The target was a DUF4327 domain-containing protein from Chamaesiphon.

Target sequence: MTQQVLHPMVKMQRQVESLVASKILSPSDRIWKIAFLYGDKWQYWKNELLEFGFTLQDPVSELLDVEGWDED

Starting antibody Fv, numbered sequentially along each chain (H: heavy, L: light; target residues carry no prefix): VH: QVQLQQPGSELVRPGASVKLSCKASGYLDDSYRAHWVKQRPGQGLEWIGNILAFIGYTNYNEKFKRKATLTVDTSSNTAYMELSSLTSEDSAVYFCTVNEFDYWGQGTSVTVSS VL: DVVMTQTPLSLPVSLGDQASISCRSSQSLVYSKGNNELHWYLQKPGQSPKLLIYKASKLASGVPDRFSGSGSGTDFTLKISRVEAEDLGVYFCSQQSYKEVTFGGGTKLEIK

All structures and effects on binding described here were computational predictions, not measurements.

## Variant 1

Applied to the starting design, H:Arg33 to Asn, H:Phe54 to Leu and H:Ile55 to Tyr were predicted to be strongly detrimental to binding. In the parent, H:Arg33 hydrogen-bonded to Ser18, while CDR-H2 placed H:Phe54 against Gln15, Ser18, Leu19 and Tyr38, and H:Ile55 against Tyr38. The variant had no reliable bound structure, and the mutations' effects could not be separated.

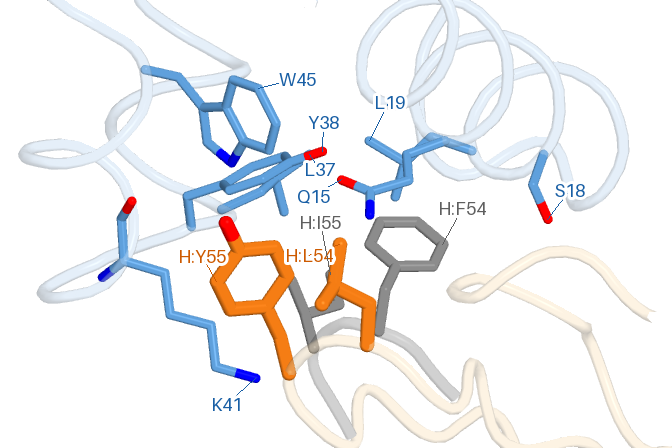
H:Phe54 to Leu and H:Ile55 to Tyr overlaid on the parent pose near Leu19 and Tyr38, with old side chains gray, new ones orange and target residues blue. Here and below, any dashes link polar atoms that lie close in one sampled model; the text goes by what most predictions agree on, which may be fewer bonds.

## Variant 2

For H:Phe54 to Tyr alone, the prediction was a major setback. Binding geometry became uncertain although only a hydroxyl was added, suggesting that the site around Leu19 and Tyr38 was closely matched to phenylalanine in shape and polarity.

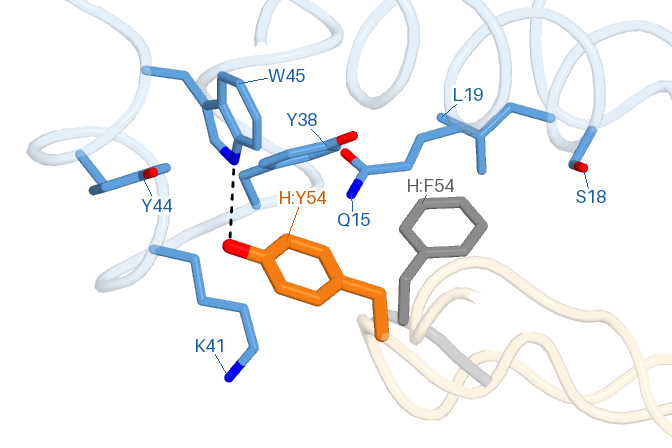
H:Phe54 to Tyr beside Gln15, Leu19 and Tyr38.

## Variant 3

With H:Tyr27 to Pro and L:Ser97 to Asp, predicted binding suffered badly. The original residues only grazed Arg14 and Lys23, respectively, so their contacts did not explain why the complex could no longer be placed with confidence.

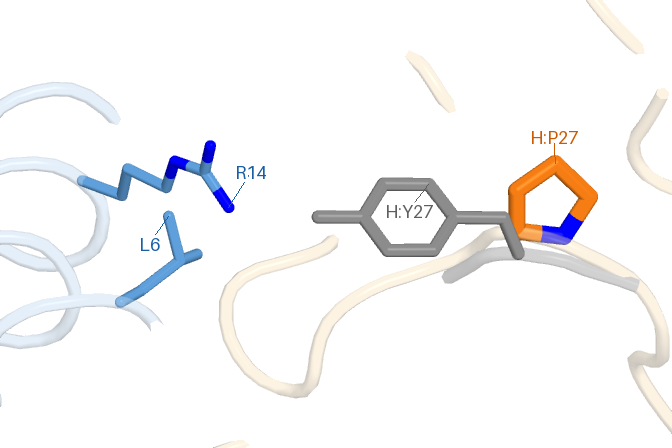
H:Tyr27 to Pro overlaid on the parent pose near Leu6 and Arg14.

## Variant 4

Under L:Ser97 to Asp alone, computed affinity fell steeply. An acid near Lys23 might have seemed complementary, yet no dependable pose emerged. This CDR-L3 mutation was therefore enough for a loss like the preceding one, leaving the proline's effect unknown.

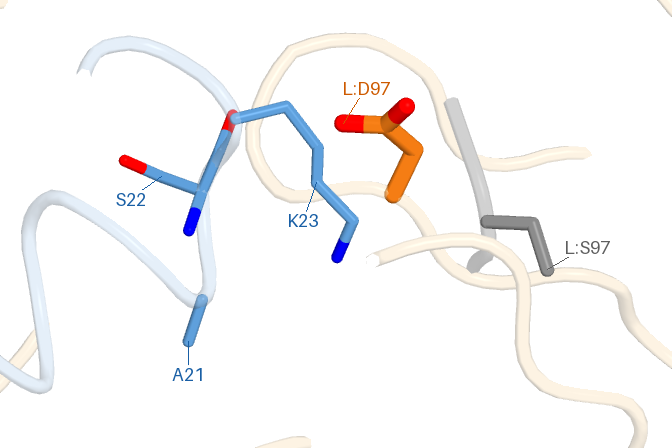
L:Ser97 to Asp overlaid on the parent pose near Ser22 and Lys23.

## Variant 5

The binder carrying L:Ser32 to Asp outperformed the parent in predicted binding. The CDR-L1 serine had made no stable contact, whereas the aspartate rested against Pro27, plausibly extending the interface onto this target loop. Elsewhere, H:Arg33 gained packing against Ser18 and H:Ile55 lost it against Tyr38. This variant became the parent.

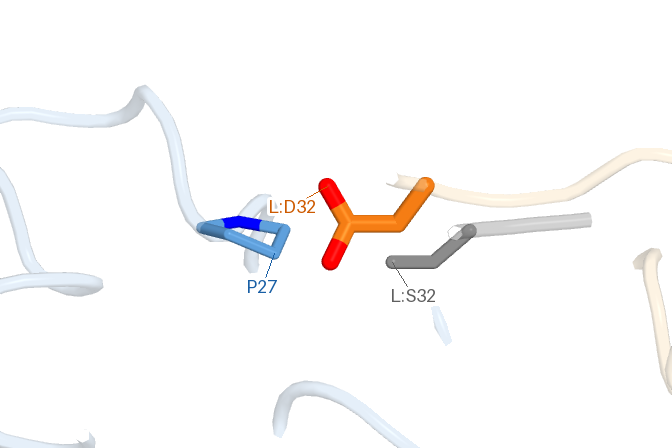
L:Ser32 to Asp beside Pro27.

## Variant 6

Applied to the new parent, L:Ser97 to Trp was predicted to be highly detrimental. The serine's marginal contact with Lys23 gave way to an unresolved interface. With both an acid and a bulky aromatic disfavored, the loop may have needed a small, neutral residue here.

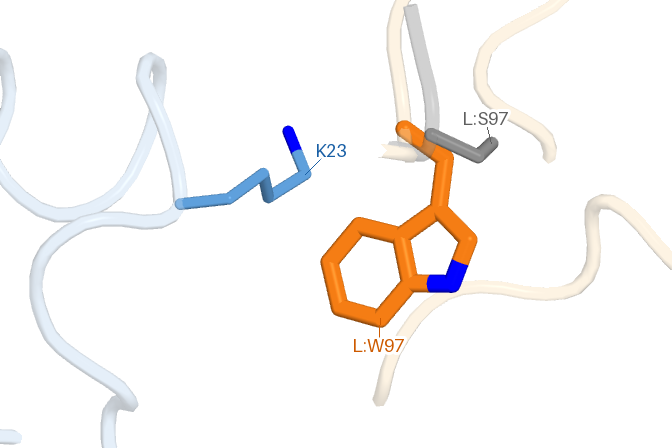
L:Ser97 to Trp overlaid on the parent pose near Lys23.

## Variant 7

The computed result for H:Tyr57 to Phe, H:Asp102 to Glu and L:Tyr31 to Asp was a large setback. H:Tyr57 had lain against Ile24 and L:Tyr31 against Val20 and Lys23, while H:Asp102 had no persistent contact. Without a trustworthy pose, the loss could not be assigned to any one mutation.

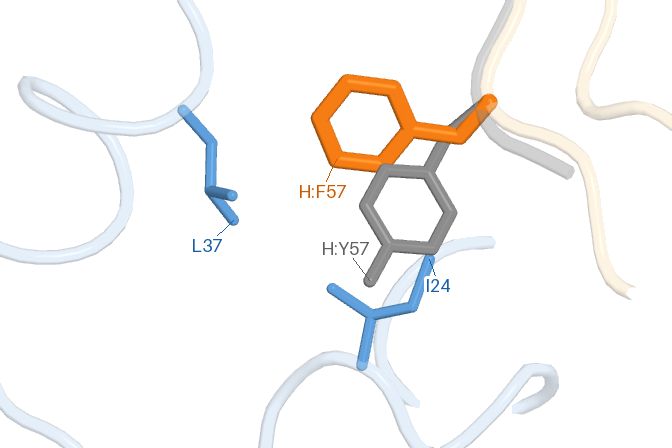
H:Tyr57 to Phe beside Ile24 and Leu37.

## Variant 8

With L:Tyr31 to Arg, L:Asp32 to Ser and L:Ser97 to Asp, modelled binding deteriorated sharply and the pose was uncertain. The set put a positive charge near Lys23 and removed the aspartate that met Pro27. However, L:Ser97 to Asp had been damaging alone and might have accounted for the result.

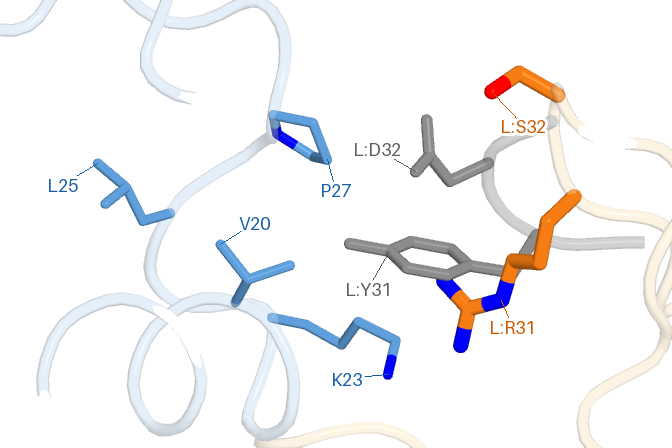
L:Tyr31 to Arg and L:Asp32 to Ser overlaid on the parent pose near Val20, Lys23 and Pro27.

## Variant 9

Under H:Asp29 to Phe, H:Ser31 to Leu and H:Phe54 to His, predicted affinity dropped greatly. These mutations removed the acid that formed a salt bridge with Arg14, enlarged a residue lying against Arg14 and Gln15, and put a more polar ring by Leu19. Any could have contributed, and no convincing complex was obtained.

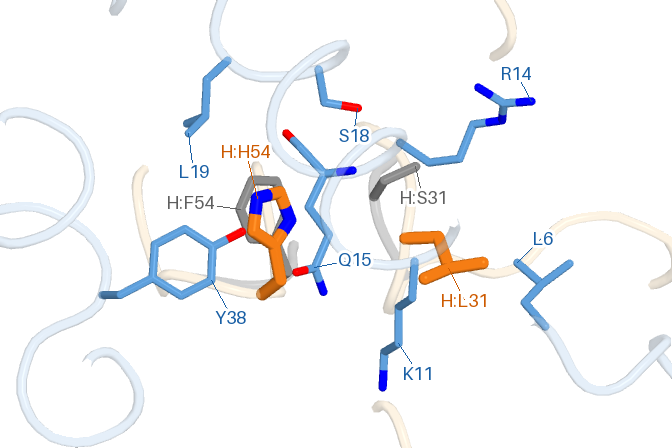
H:Phe54 to His and H:Ser31 to Leu near Arg14, Gln15, Leu19 and Tyr38.

## Variant 10

The binder carrying L:Ser97 to Asp, now with L:Asp32 present, fell far short of the parent in predicted binding. The pose was again undefined, so the CDR-L1 gain had not made an acid acceptable at this position near Lys23.

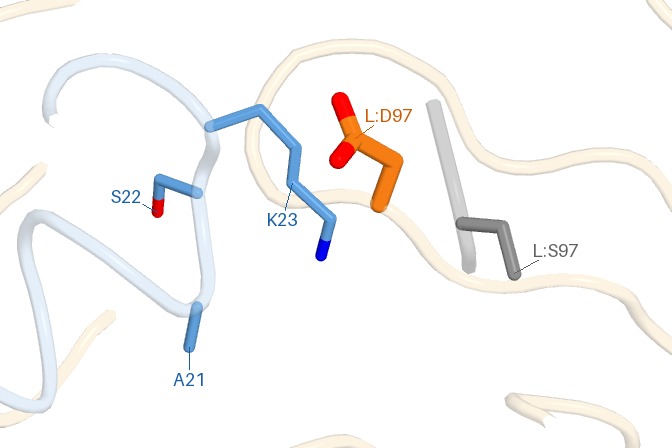
L:Ser97 to Asp overlaid on the parent pose near Ala21, Ser22 and Lys23.

## Variant 11

H:Ser31 to Thr was predicted to be detrimental to binding. Threonine kept the packing against Arg14 and Gln15 and the backbone hydrogen bond to Ser18. However, H:Asp30 lost its hydrogen bond to Gln15, and H:Arg33 its packing against Ser18. The extra methyl group may have disturbed the fit of CDR-H1 along the target helix.

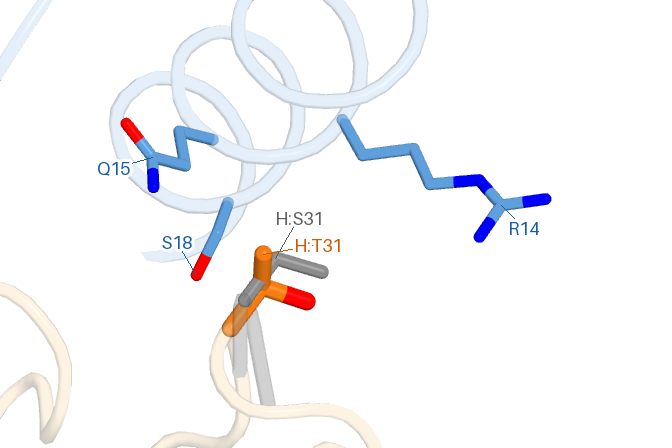
H:Ser31 to Thr beside Arg14, Gln15 and Ser18.

## Variant 12

For L:Tyr31 to Asp and L:Lys99 to Val, the prediction was an improvement. L:Asp31 gave up the tyrosine's contact with Val20 but formed a salt bridge with Lys23. L:Val99 still touched Lys23 and added Ile24, replacing a like charge with a nonpolar surface. H:Ile55 now packed against Leu37 and Tyr38, although the H:Leu52 packing against Ile24 and the L:Gln96 backbone hydrogen bond to Lys23 were lost.

Better charge complementarity was a plausible cause, but neither mutation was tested alone, and L:Asp31 had also appeared in variant 7. Both were carried forward.

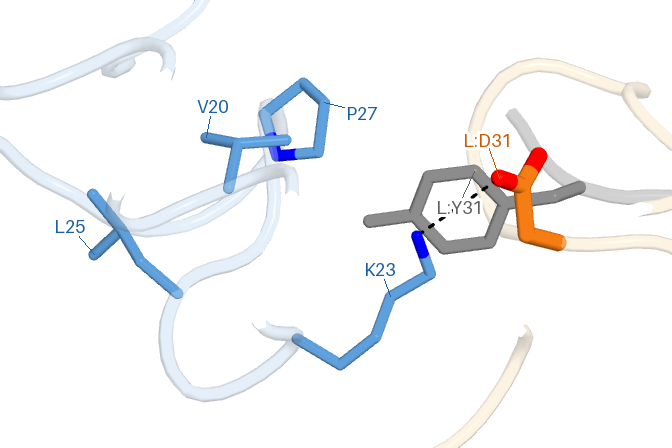
L:Tyr31 to Asp beside Val20 and Lys23.

## Variant 13

With H:Ser31 to Ile and H:Ile55 to Thr, predicted binding suffered severely, leaving no credible pose. The first put a branched residue where even threonine had been unfavorable. The second reduced the hydrophobic surface offered to Leu37 and Tyr38. Either could have been responsible.

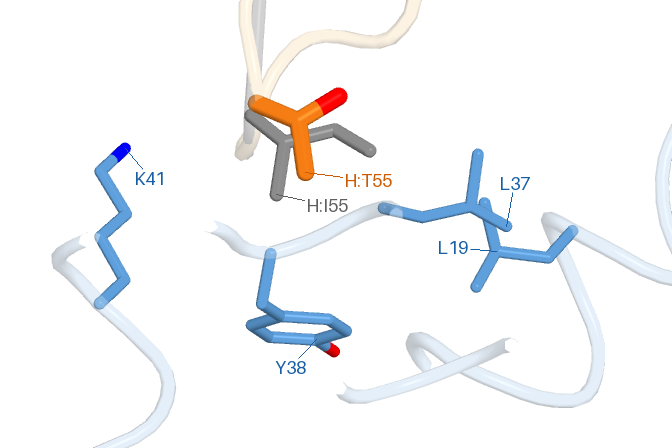
H:Ile55 to Thr overlaid on the parent pose near Leu37 and Tyr38.

## Variant 14

Under H:Ala34 to Val, H:Glu100 to Asp and L:Lys33 to Glu, computed affinity rose. Their contacts were unchanged: H:34 had no lasting contact, H:100 brushed Ala21 and L:33 packed against Pro27. The H:Asp30 hydrogen bond to Gln15 became a backbone interaction. Reversing the charge at L:33 may have suited the nearby Lys23, but the contacts did not explain the gain. All three mutations entered the parent.

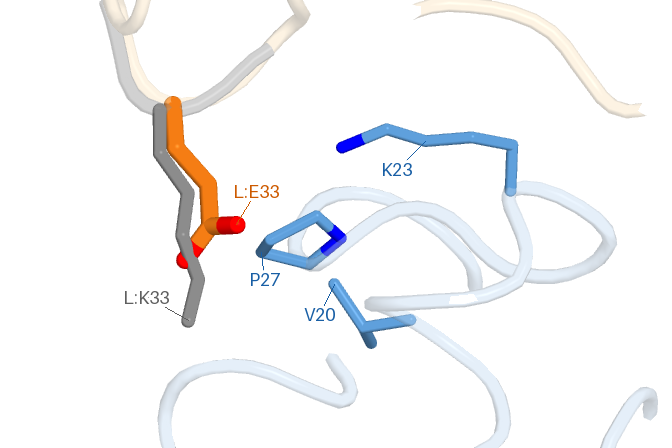
L:Lys33 to Glu near Val20, Lys23 and Pro27.

## Variant 15

The binder carrying H:Leu52 to Ile, L:Leu59 to Arg and L:Gln96 to Asp roughly matched the parent in predicted binding. H:Ile52 packed against Leu19 and Ile24, which the leucine had only skimmed. L:Asp96 made a backbone hydrogen bond to Lys23, L:Glu33 reached Val20, and L:59 remained unengaged. The added contacts brought no clear benefit, and the parent was kept.

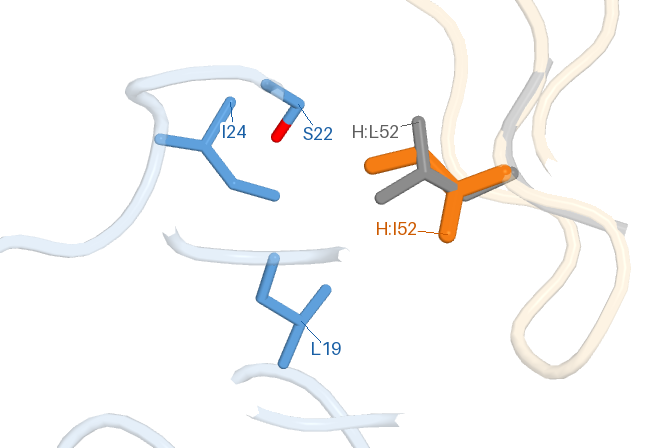
H:Leu52 to Ile beside Leu19, Ser22 and Ile24.

## Variant 16

H:Arg33 to Gly was predicted to be strongly detrimental. Arginine had hydrogen-bonded to Ser18, including its backbone, whereas glycine made no stable contact. The pose shifted: H:Ser31 left Arg14 and Gln15, and H:Asp29 formed a salt bridge with Lys11. The long hydrogen-bond donor therefore appeared to hold CDR-H1 in register on the helix.

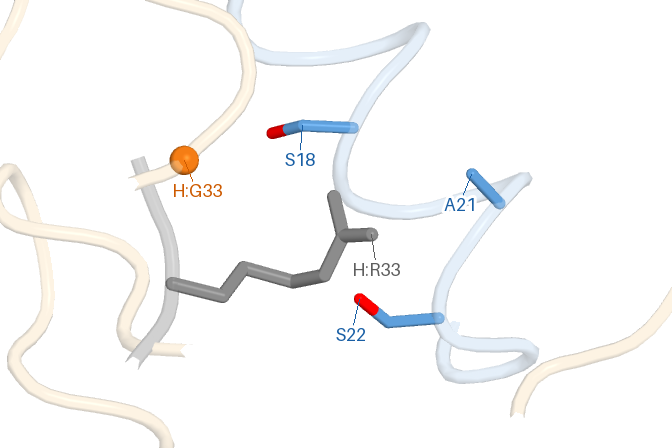
H:Arg33 to Gly beside Ser18, Ala21 and Ser22.

## Variant 17

The predicted outcome of H:Asp30 to Tyr, L:Glu33 to Asp and L:Val99 to Trp was a severe setback. The set removed an acid beside Lys11, shortened the residue against Pro27 and introduced a large ring by Lys23 and Ile24. Crowding was possible, but the pose was too uncertain to show a cause.

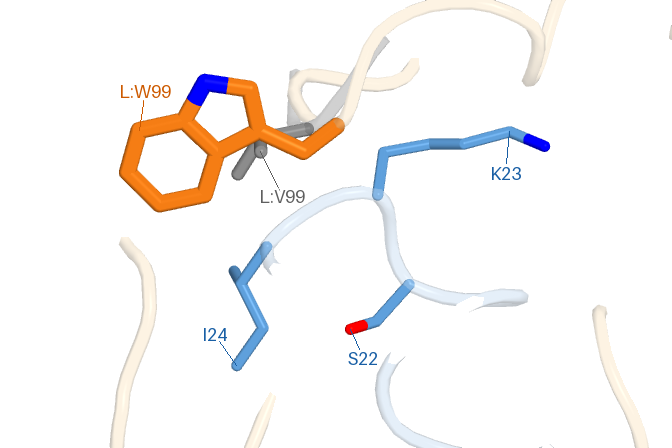
L:Val99 to Trp overlaid on the parent pose near Lys23 and Ile24.

## Variant 18

With H:Phe54 to Trp and H:Ile55 to Ser, modelled binding worsened greatly and no reliable complex was found. A larger ring faced Leu19 and Tyr38, while a small polar residue replaced the isoleucine against Leu37 and Tyr38. Both probably fitted this hydrophobic patch poorly, although neither was tested alone.

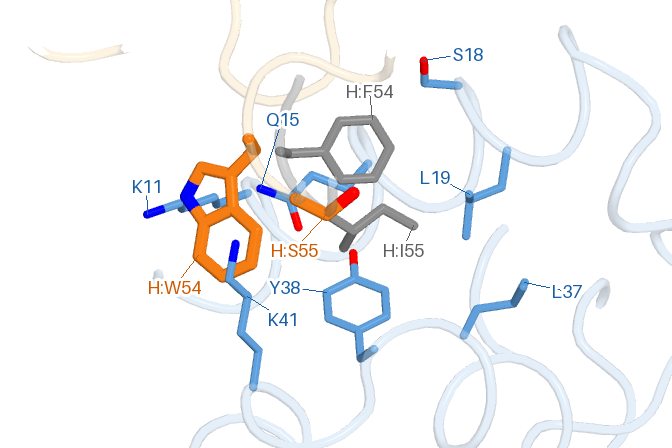
H:Phe54 to Trp and H:Ile55 to Ser overlaid on the parent pose near Leu19, Leu37 and Tyr38.

## Final design

Variant 14 was the best design, with a confidently modelled interface and far better predicted binding than the start. It carried H:Ala34 to Val, H:Glu100 to Asp, L:Tyr31 to Asp, L:Ser32 to Asp, L:Lys33 to Glu and L:Lys99 to Val.

Final sequence: VH: QVQLQQPGSELVRPGASVKLSCKASGYLDDSYRVHWVKQRPGQGLEWIGNILAFIGYTNYNEKFKRKATLTVDTSSNTAYMELSSLTSEDSAVYFCTVNDFDYWGQGTSVTVSS VL: DVVMTQTPLSLPVSLGDQASISCRSSQSLVDDEGNNELHWYLQKPGQSPKLLIYKASKLASGVPDRFSGSGSGTDFTLKISRVEAEDLGVYFCSQQSYVEVTFGGGTKLEIK

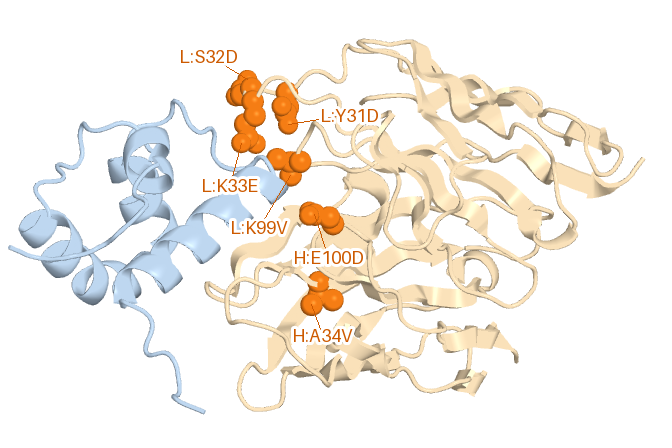
The final complex, with the target pale blue, the binder pale orange and side chains differing from the start as orange spheres.

Along the target helix, the predictions favored keeping the original CDR-H1 contacts: acidic H:Asp29 and H:Asp30 facing Arg14 and Lys11, a small H:Ser31, and H:Arg33 hydrogen-bonded to Ser18. The patch formed by Leu19, Ile24, Leu37 and Tyr38 suited the hydrophobic surfaces of H:Phe54, H:Ile55 and H:Tyr57.

At the target loop, the predictions favored an acidic CDR-L1, with L:Asp31 paired with Lys23, L:Asp32 finally hydrogen-bonded to Ser26 and L:Glu33 against Pro27. A compact, nonpolar L:Val99 met Lys23 and Ile24. Of these changes, only L:Asp32 was supported by a single mutation.

The clearest changes to avoid were tyrosine at H:54, glycine at H:33, aspartate or tryptophan at L:97 and, less severely, threonine at H:31. Every combination that replaced H:Phe54 or H:Ile55 was also predicted to bind far worse.